Mutating a minibinder against a putative restriction endonuclease

The target is a PGN_0703 family putative restriction endonuclease from Rhodobaculum claviforme, or possibly one domain of it. Its binding site combines an exposed strand edge with a largely hydrophobic surface formed by strands and helices.

Target sequence: MLLKSWSLRQTRRGSDVLVRGPGAVVGIESKLTEYLATHRAVFSPAYAEQIRDERREQGYFREMLRLMDAPDSYVWLDAAQMIKHAFGLARTFGGRPVTLLYLFWEPANPEAHRVFTEHRQEIADFAGPVAGSTPAFEAMSYPDLWARWQETGPAPWLAPHLDELRARYEVTL

Starting binder, 64 residues: MDKDKKNVKVLSEVKKVIYNNKDGSVKISRKDGTITITVIDENGNEFVIESDNPELLRLLLLLL

Backbone model:
Amino acid sequence: MLLKSWSLRQTRRGSDVLVRGPGAVVGIESKLTEYLATHRAVFSPAYAEQIRDERREQGYFREMLRLMDAPDSYVWLDAAQMIKHAFGLARTFGGRPVTLLYLFWEPANPEAHRVFTEHRQEIADFAGPVAGSTPAFEAMSYPDLWARWQETGPAPWLAPHLDELRARYEVTL
Amino acid sequence: MDKDKKNVKVLSEVKKVIYNNKDGSVKISRKDGTITITVIDENGNEFVIESDNPELLRLLLLLL
């Protein structure tokens, strides 16, 4: 048991933020500029074999196998990290509604730079294969989140806060 | 259909309570390298935010 625990322990330990509420668990992966460094998907054979024994029927497992054969499929999205976090969330919170939420920054003019368009395409390409799996995968930029709150008629305290966030983080590149 | 509504609702409620900071609504503790923020909304719903990365947690709370 301990050896399997070592090999499958991951993700929530070290870097993630976990939010638990009534009927919901959300594991948050937050990136500002970190995704601008290129990535390749990396899974050790030992890790893959252990996951195969436990999770072979899930969309995340199938996507892991595909990425082992095509590690350059996602250049901006750290798909290996997402999959490893997903397995950790599923192991810890299986049986409850659980979401892996990817929050990422974008400049005010993301359409002006190919990397941001490609990053969003990769997010969409990842979301398809894992749809319907546990955890649910969701992604949202910080500007999208702020705009969502604006649309729902923000409380008087929220509007000046949103203005400050946009002034500081919605920069034109 | 309603999946991103759940996430937005959770984040919105946590943010609202932290911003209003009413007496007894926000409690911060640290234990074994894990920071835990417990938030209780006006309806008595409890939300717990946990991280063992305080820099990431601080940045996330700033950006919300």

All structures and outcomes here are computed, so each change in binding is a prediction and none is a measurement.

At the start, the binder's third strand pairs with the backbone of target L18 and R20. Its first helix lies against target residues including W149 and W157, and its second helix covers target V17, I28, L32 and Y142. Each step mutates the baseline, meaning the best binder so far.

Q: In step 1, does the binder attach better after Y19N+L60I?

A: Yes, it is predicted to attach better. In the first helix, Y19 rests on target W157, whereas the smaller asparagine meets target P154. In the second helix, isoleucine at 60 keeps leucine's contacts with target I28 and Y142, trades V17 for L103, and forms a hydrogen bond from its backbone to target W149. The binder shifts, bringing its N21 against target W157 and its L59 backbone into a hydrogen bond with target W146. The new seating may suit the hydrophobic surface better, though neither mutation can be credited alone. Both enter the baseline.

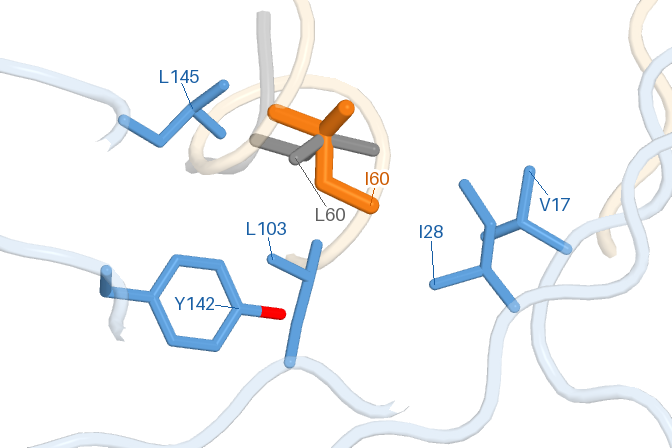
L60I near target V17, I28, L103 and Y142, with the old binder laid onto the new pose, the old side chain gray, the new one orange and target residues blue. Here and below, any dashes link polar atoms that lie close in one sampled model; some don't hold up in repeat predictions, and the text doesn't count them.

Q: In step 2, does R58G compromise binding relative to the baseline?

A: Yes, predicted binding suffers badly. Binder R58 sits near another positive charge, target R168, while glycine makes no lasting contact. Removing that repulsion might seem helpful, but glycine tends to destabilize helices and may loosen the second helix here. Binder L57 and L59 lose their hold on target V17 and L32, although new contacts form with target L165. R58 stays.

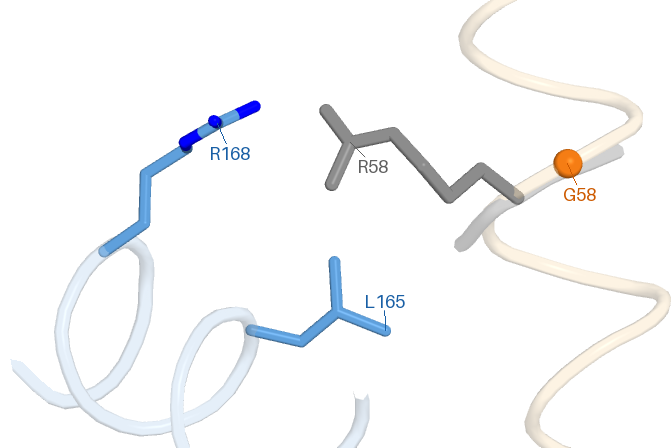
R58G beside target L165 and R168.

Q: Is the step 3 variant, D4N+N19W+E50W+L59E, an improvement over the baseline?

A: No, it is a large predicted setback. In the baseline, D4 grazes target R148, N19 touches target P154, E50 forms a salt bridge with target R20, and L59 nestles among target L32, Y142, W146 and Y169. The variant cannot be placed reliably, so its contacts are unknown. Losing the salt bridge and putting a charge in an oily pocket are both plausible costs. The baseline stands.

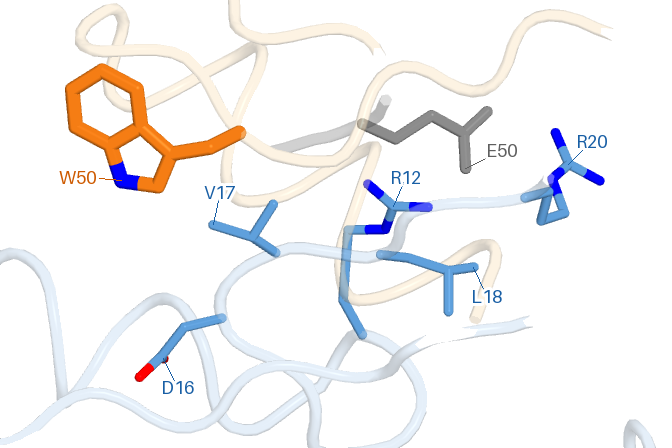
E50W near target D16, L18 and R20, with the variant laid onto the earlier design's pose.

Q: What's the binding verdict on step 4, T34W+V48Y+I49F+L63W?

A: Unfavorable, with much weaker predicted binding. Position 34 in the second strand, previously out of contact, now reaches target R12. Y48 keeps the backbone pairing with target R20 and also leans on it, while F49 touches target V19 as isoleucine does. Near the binder's end, W63 swaps a faint touch of target W157 for packing against W146 and W149.

The added contacts do not explain the drop. Binder I60 does lose its hydrogen bond to target W149, so the extra bulk may disturb the existing fit. None of these mutations is kept.

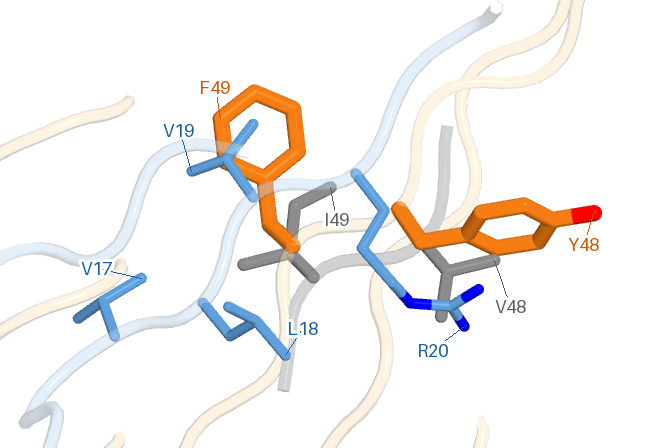
V48Y+I49F along target V17, L18, V19 and R20.

Q: After S51Y+L59I in step 5, how well does the binder bind?

A: Far less well, according to the prediction. In the third strand, the small S51 touches target V17 and hydrogen bonds to the backbone of D16, an arrangement tyrosine is unlikely to reproduce. Isoleucine at 59 stays hydrophobic but presents a different shape to target L32 and Y142. No dependable pose emerges to show which matters, and both are dropped.

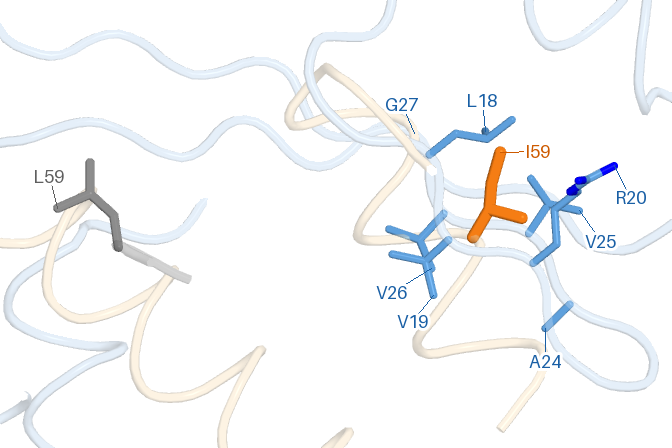
L59I with target L18, V19, R20 and V26, the variant laid onto the earlier design's pose.

Q: In step 6, does K3H+N7F+V48Q+S51H help the binder attach?

A: No, it is expected to attach much less well. Beforehand, K3 in the opening loop has no steady partner, N7 touches target T99, and V48 and S51 hydrogen bond to the target's strand edge. Afterward, the binder's position is too uncertain to read contacts from. Another bulky replacement for S51 makes that position a suspect, but it is not tested alone. The baseline is unchanged.

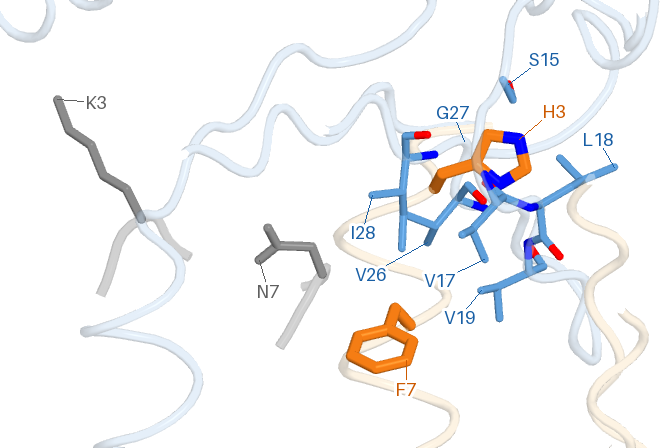
K3H+N7F with target V17, V19, V26 and I28, the variant laid onto the earlier design's pose.

Q: Does K15F, in step 7, compromise binding?

A: No, it is a predicted improvement. Lysine at this first-helix position touches target W149, while phenylalanine keeps that contact and extends to target T152 and L158. An uncharged ring probably suits this mostly nonpolar patch better than a flexible, charged chain. A helical turn away, binder N19 gains hydrogen bonds to the backbone of target G153 and A155 and a contact with L158, though binder L59 stops packing against target W146. As the only mutation, K15F earns the credit and joins the baseline.

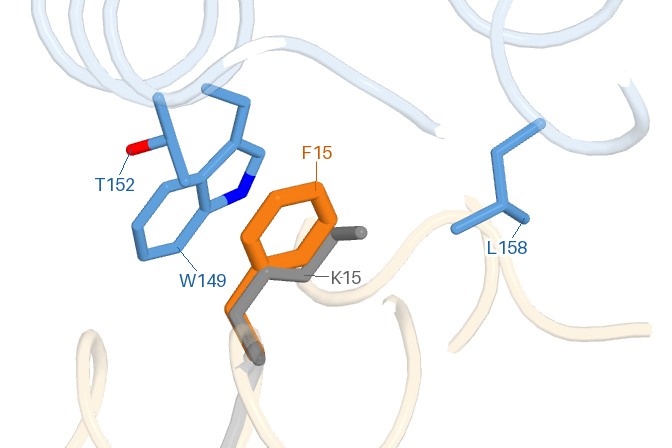
K15F with target W149, T152 and L158.

Q: Is K3Q+S12R+F47L+E50L, in step 8, an improvement for binding?

A: No, the prediction puts it far behind the baseline. K3 and S12 only brush target E138 and W149, respectively, but F47 lies over target G21 and P22, and E50 pairs its charge with target R20. The variant has no trustworthy pose. Leucines can supply neither the flat ring nor the negative charge, so the third strand's grip may suffer. All four are discarded.

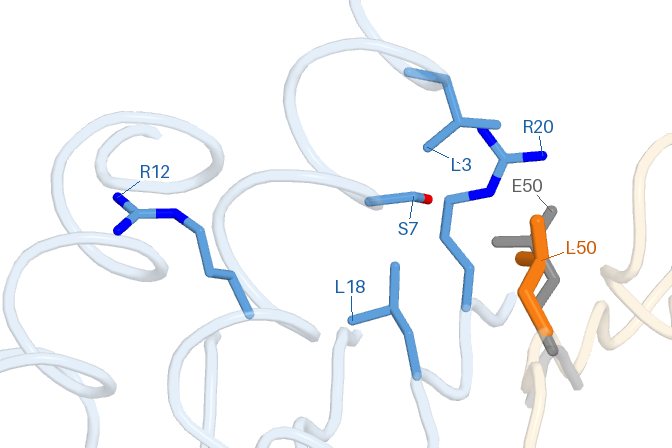
E50L with target R12, L18 and R20.

Q: What's the verdict on L57K+L59F in step 9?

A: Unfavorable, as computed binding is far weaker. These second-helix leucines cover hydrophobic ground, L57 on target V17 and L59 among target L32, Y142 and Y169. Lysine brings a charge and phenylalanine may be too large, but without a reliable placement those remain guesses. Both leucines stay.

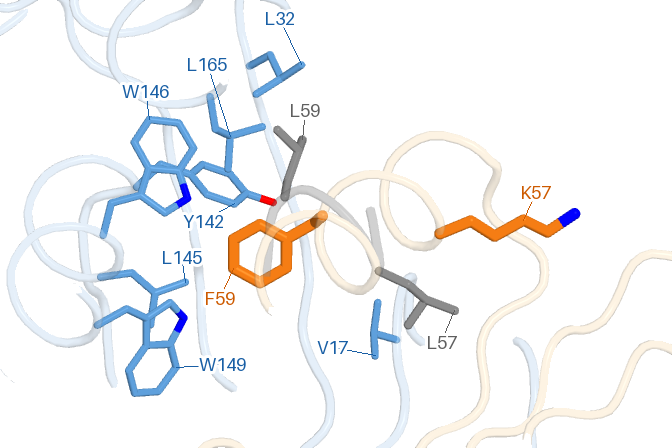
L57K+L59F near target V17, L32, Y142 and W146, with the variant laid onto the earlier design's pose.

Q: How well does the binder bind after step 10, L59E+L62M?

A: Much less well than before, by prediction. Glutamate at 59 still touches target L32, but gives up leucine's contacts with Y142 and Y169 and its hydrogen bond to W146, and lands near the similarly charged target E34. Just past the second helix, L62 sits against target W149, L158 and L162, whereas methionine only skims H161, L165 and R168. The binder shifts, plausibly because both hydrophobic anchors weaken together. Neither mutation is kept.

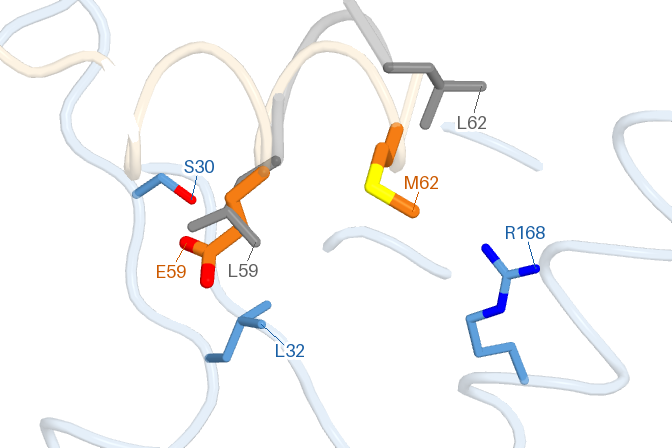
L59E+L62M near target S30, L32 and R168, with the old binder laid onto the new pose.

Q: In step 11, does the binder attach better with L62S?

A: No, it is predicted to attach less well. Serine hardly reaches target W149, L158 and L162, which leucine presses against, and binder I60 loses contact with target L145. This lone mutation shows that position 62 matters in its own right, probably because a short polar side chain leaves the hydrophobic patch poorly covered. L62 remains.

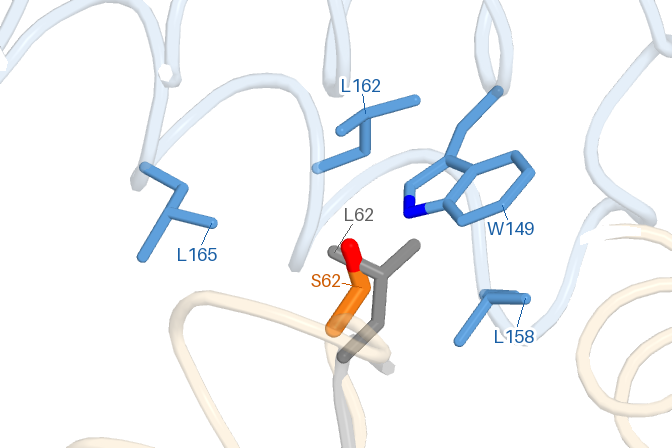
L62S among target W149, L158, L162 and L165.

Q: Does step 12, V48A, compromise binding?

A: No, its predicted binding matches the baseline. Alanine makes the same backbone hydrogen bond to target R20 as valine, suggesting that this strand position works mainly through its main chain. With nothing gained, V48 is retained.

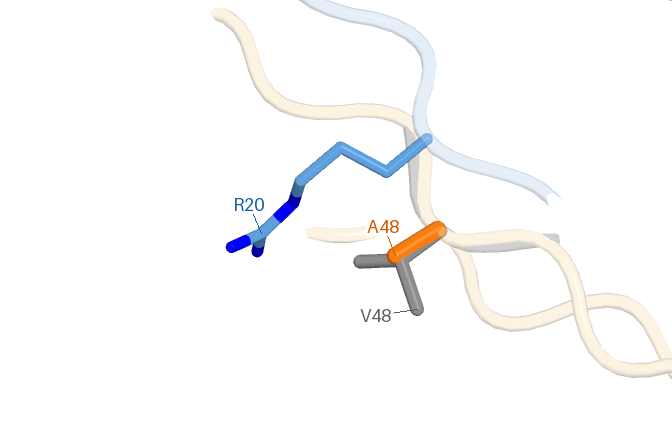
V48A beside target R20.

Q: Is N7Y+N20Q+D52R+E55R, in step 13, an improvement over the baseline?

A: Yes, predicted binding improves. In the first helix, N7 by now touches target E138, whereas tyrosine spreads across target V26, T99, L101, E138 and M140. Its broad ring and polar tip seem suited to this mixed surface. Position 20 has no steady contact before or after. In the loop following the third strand, D52R gives up a salt bridge to target R13 and only grazes D16. In the second helix, E55R turns a faint touch of target Y169 into a hydrogen bond.

Binder K5 also gains a salt bridge to target E138 and binder K6 meets target P97, while binder V8 eases off target R148. The tyrosine is an appealing explanation, but its share is not isolated. All four mutations enter the baseline.

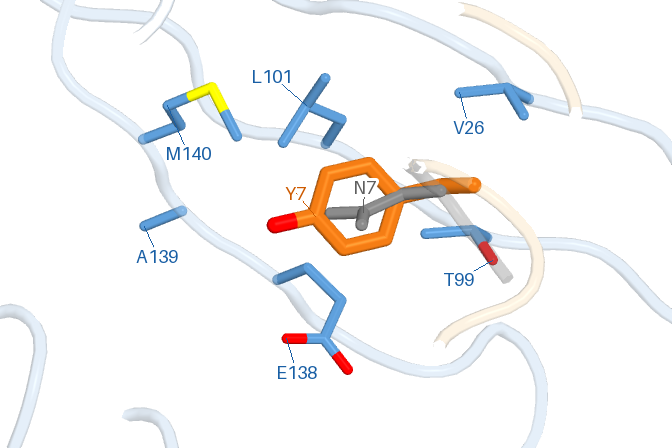
N7Y with target V26, T99, L101, E138 and M140.

Q: What's the binding verdict on E46N in step 14?

A: Indifferent, with no real change predicted. At this third-strand position, glutamate and asparagine both merely skirt target R20, G21 and P22. Unlike binder E50, E46 has no salt bridge to lose, which may be why its charge is dispensable. The baseline keeps E46.

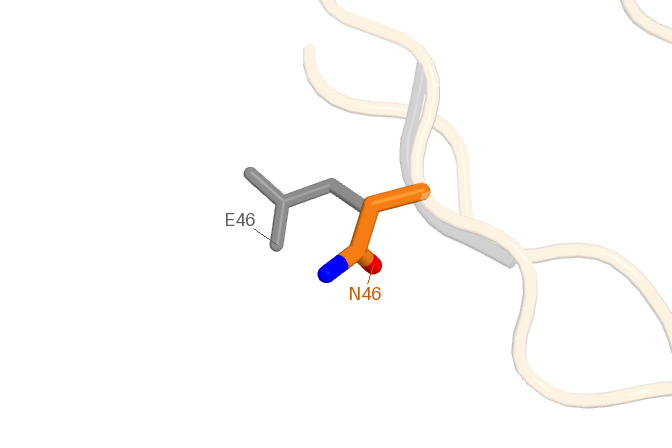
E46N, with no target residue close enough to be drawn.

Q: After D2L+V8I in step 15, how well does the binder bind?

A: It is expected to bind about as well as before. Position 2 in the opening loop finds no steady partner either way. In the first helix, the longer I8 rests on target M140 and R148, where valine only brushes R148, and binder D4 gains a salt bridge to that arginine. However, binder Y7 loses target M140, and binder R58 loses a hydrogen bond to target H161. The gains and losses may cancel, and the pair is not adopted.

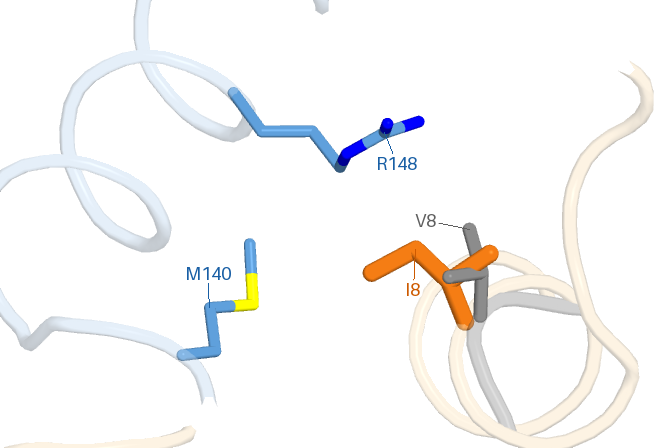
V8I beside target M140 and R148.

Q: In step 16, does the binder attach better after Y7M+L62D?

A: No, modelled attachment is far weaker. Methionine at 7 keeps target V26, L101 and E138 but loses tyrosine's reach to T99 and M140. Aspartate at 62 leaves target L158 and L162 and scarcely meets H161 and L165. The binder shifts, and its K5 loses the salt bridge to target E138. Given the result for L62S, a charge at 62 is a likely cost, though Y7M may contribute. Both are dropped.

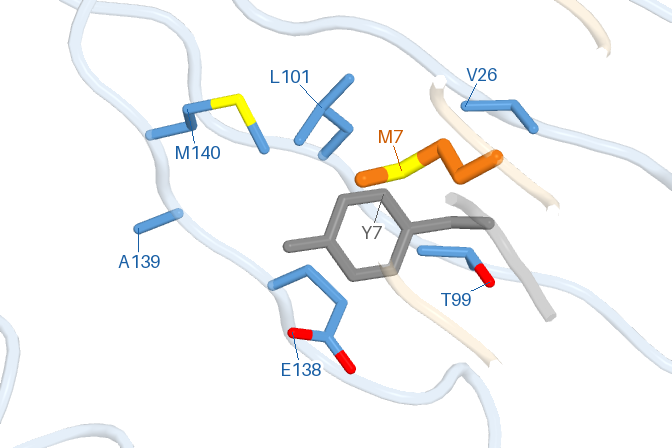
Y7M with target V26, T99, L101, E138 and M140.

Q: Does Y7M+L56Y, in step 17, compromise binding?

A: Yes, severely, in the prediction. Of tyrosine's partners, M7 now keeps only target L101 and E138. In the second helix, L56 lies on target D16, V17 and S30. The larger Y56 trades V17 for S15 and hydrogen bonds to the backbone of target S30. Again the pose shifts, and binder K5 and K6 lose target E138 and P97. That repeated pattern points toward Y7M, without clearing L56Y. The baseline holds.

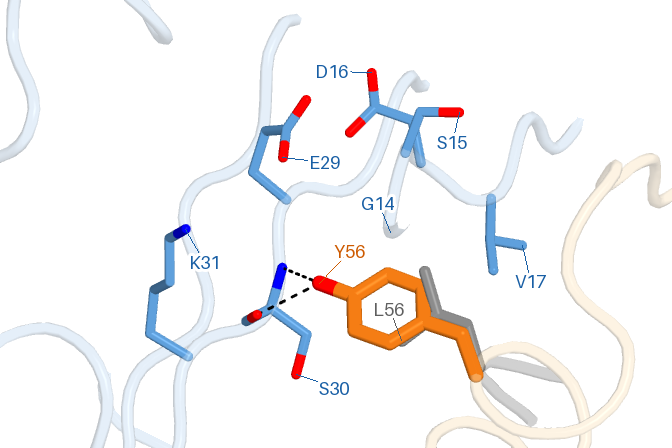
L56Y near target S15, D16, V17 and S30, with the old binder laid onto the new pose.

Q: Is V48T, in step 18, an improvement?

A: No, predicted binding is on par. Threonine resembles valine in shape, adds a hydroxyl and preserves the backbone hydrogen bond to target R20. As with alanine, a modest side chain change here seems to matter little. V48 stays.

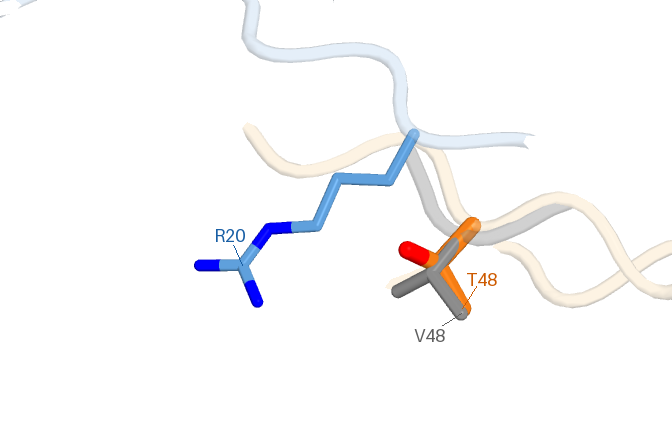
V48T beside target R20.

The best design overall is the baseline from step 13, carrying N7Y+K15F+Y19N+N20Q+D52R+E55R+L60I. Its predicted binding is far better than that of the starting binder, and its interface is modelled with confidence.

Final sequence: MDKDKKYVKVLSEVFKVINQNKDGSVKISRKDGTITITVIDENGNEFVIESRNPRLLRLILLLL

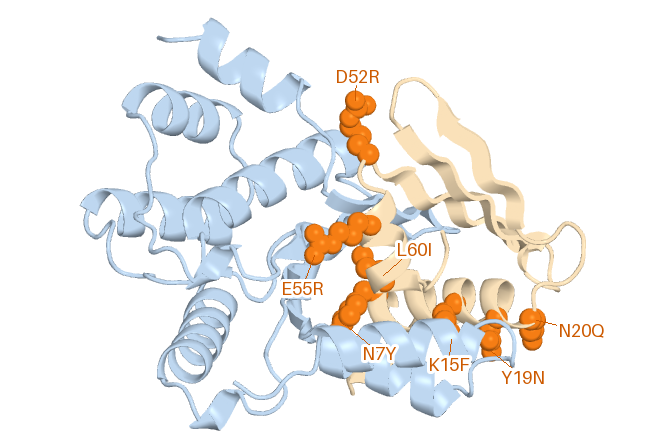
The whole final complex, with the target pale blue, the binder pale orange and side chains that differ from the start as orange spheres.

The predictions favor a binder that pairs a strand with the target's strand edge and covers the neighboring hydrophobic surface with two helices. Along the strand, the favored design has F47 over target G21 and P22, an acidic E50 facing target R20, and a small S51 bonding to the backbone of target D16. Position 48 contributes its backbone and accepts valine, alanine or threonine, while position 46 does not need its charge.

On the first helix, the clearest preference is for phenylalanine over lysine at 15, against target W149, T152 and L158. Tyrosine at 7, spanning the patch around target V26 and M140, and asparagine at 19, bonding to the target loop around P154, are favored as parts of combinations. In and just after the second helix, the predictions favor aliphatic side chains: L56 and L57 on target V17, L59 among target L32, Y142 and Y169, I60 against target I28 and L103, and L62 on target L158 and L162.

The predictions argue directly against glycine at 58, where arginine ends up engaging target H161 and E164, and against serine at 62. Less directly, since the evidence comes from combined mutations, they discourage charges at 57, 59 or 62, reshaping L59, replacing E50, enlarging S51, using methionine at 7, and adding several large aromatic rings at once.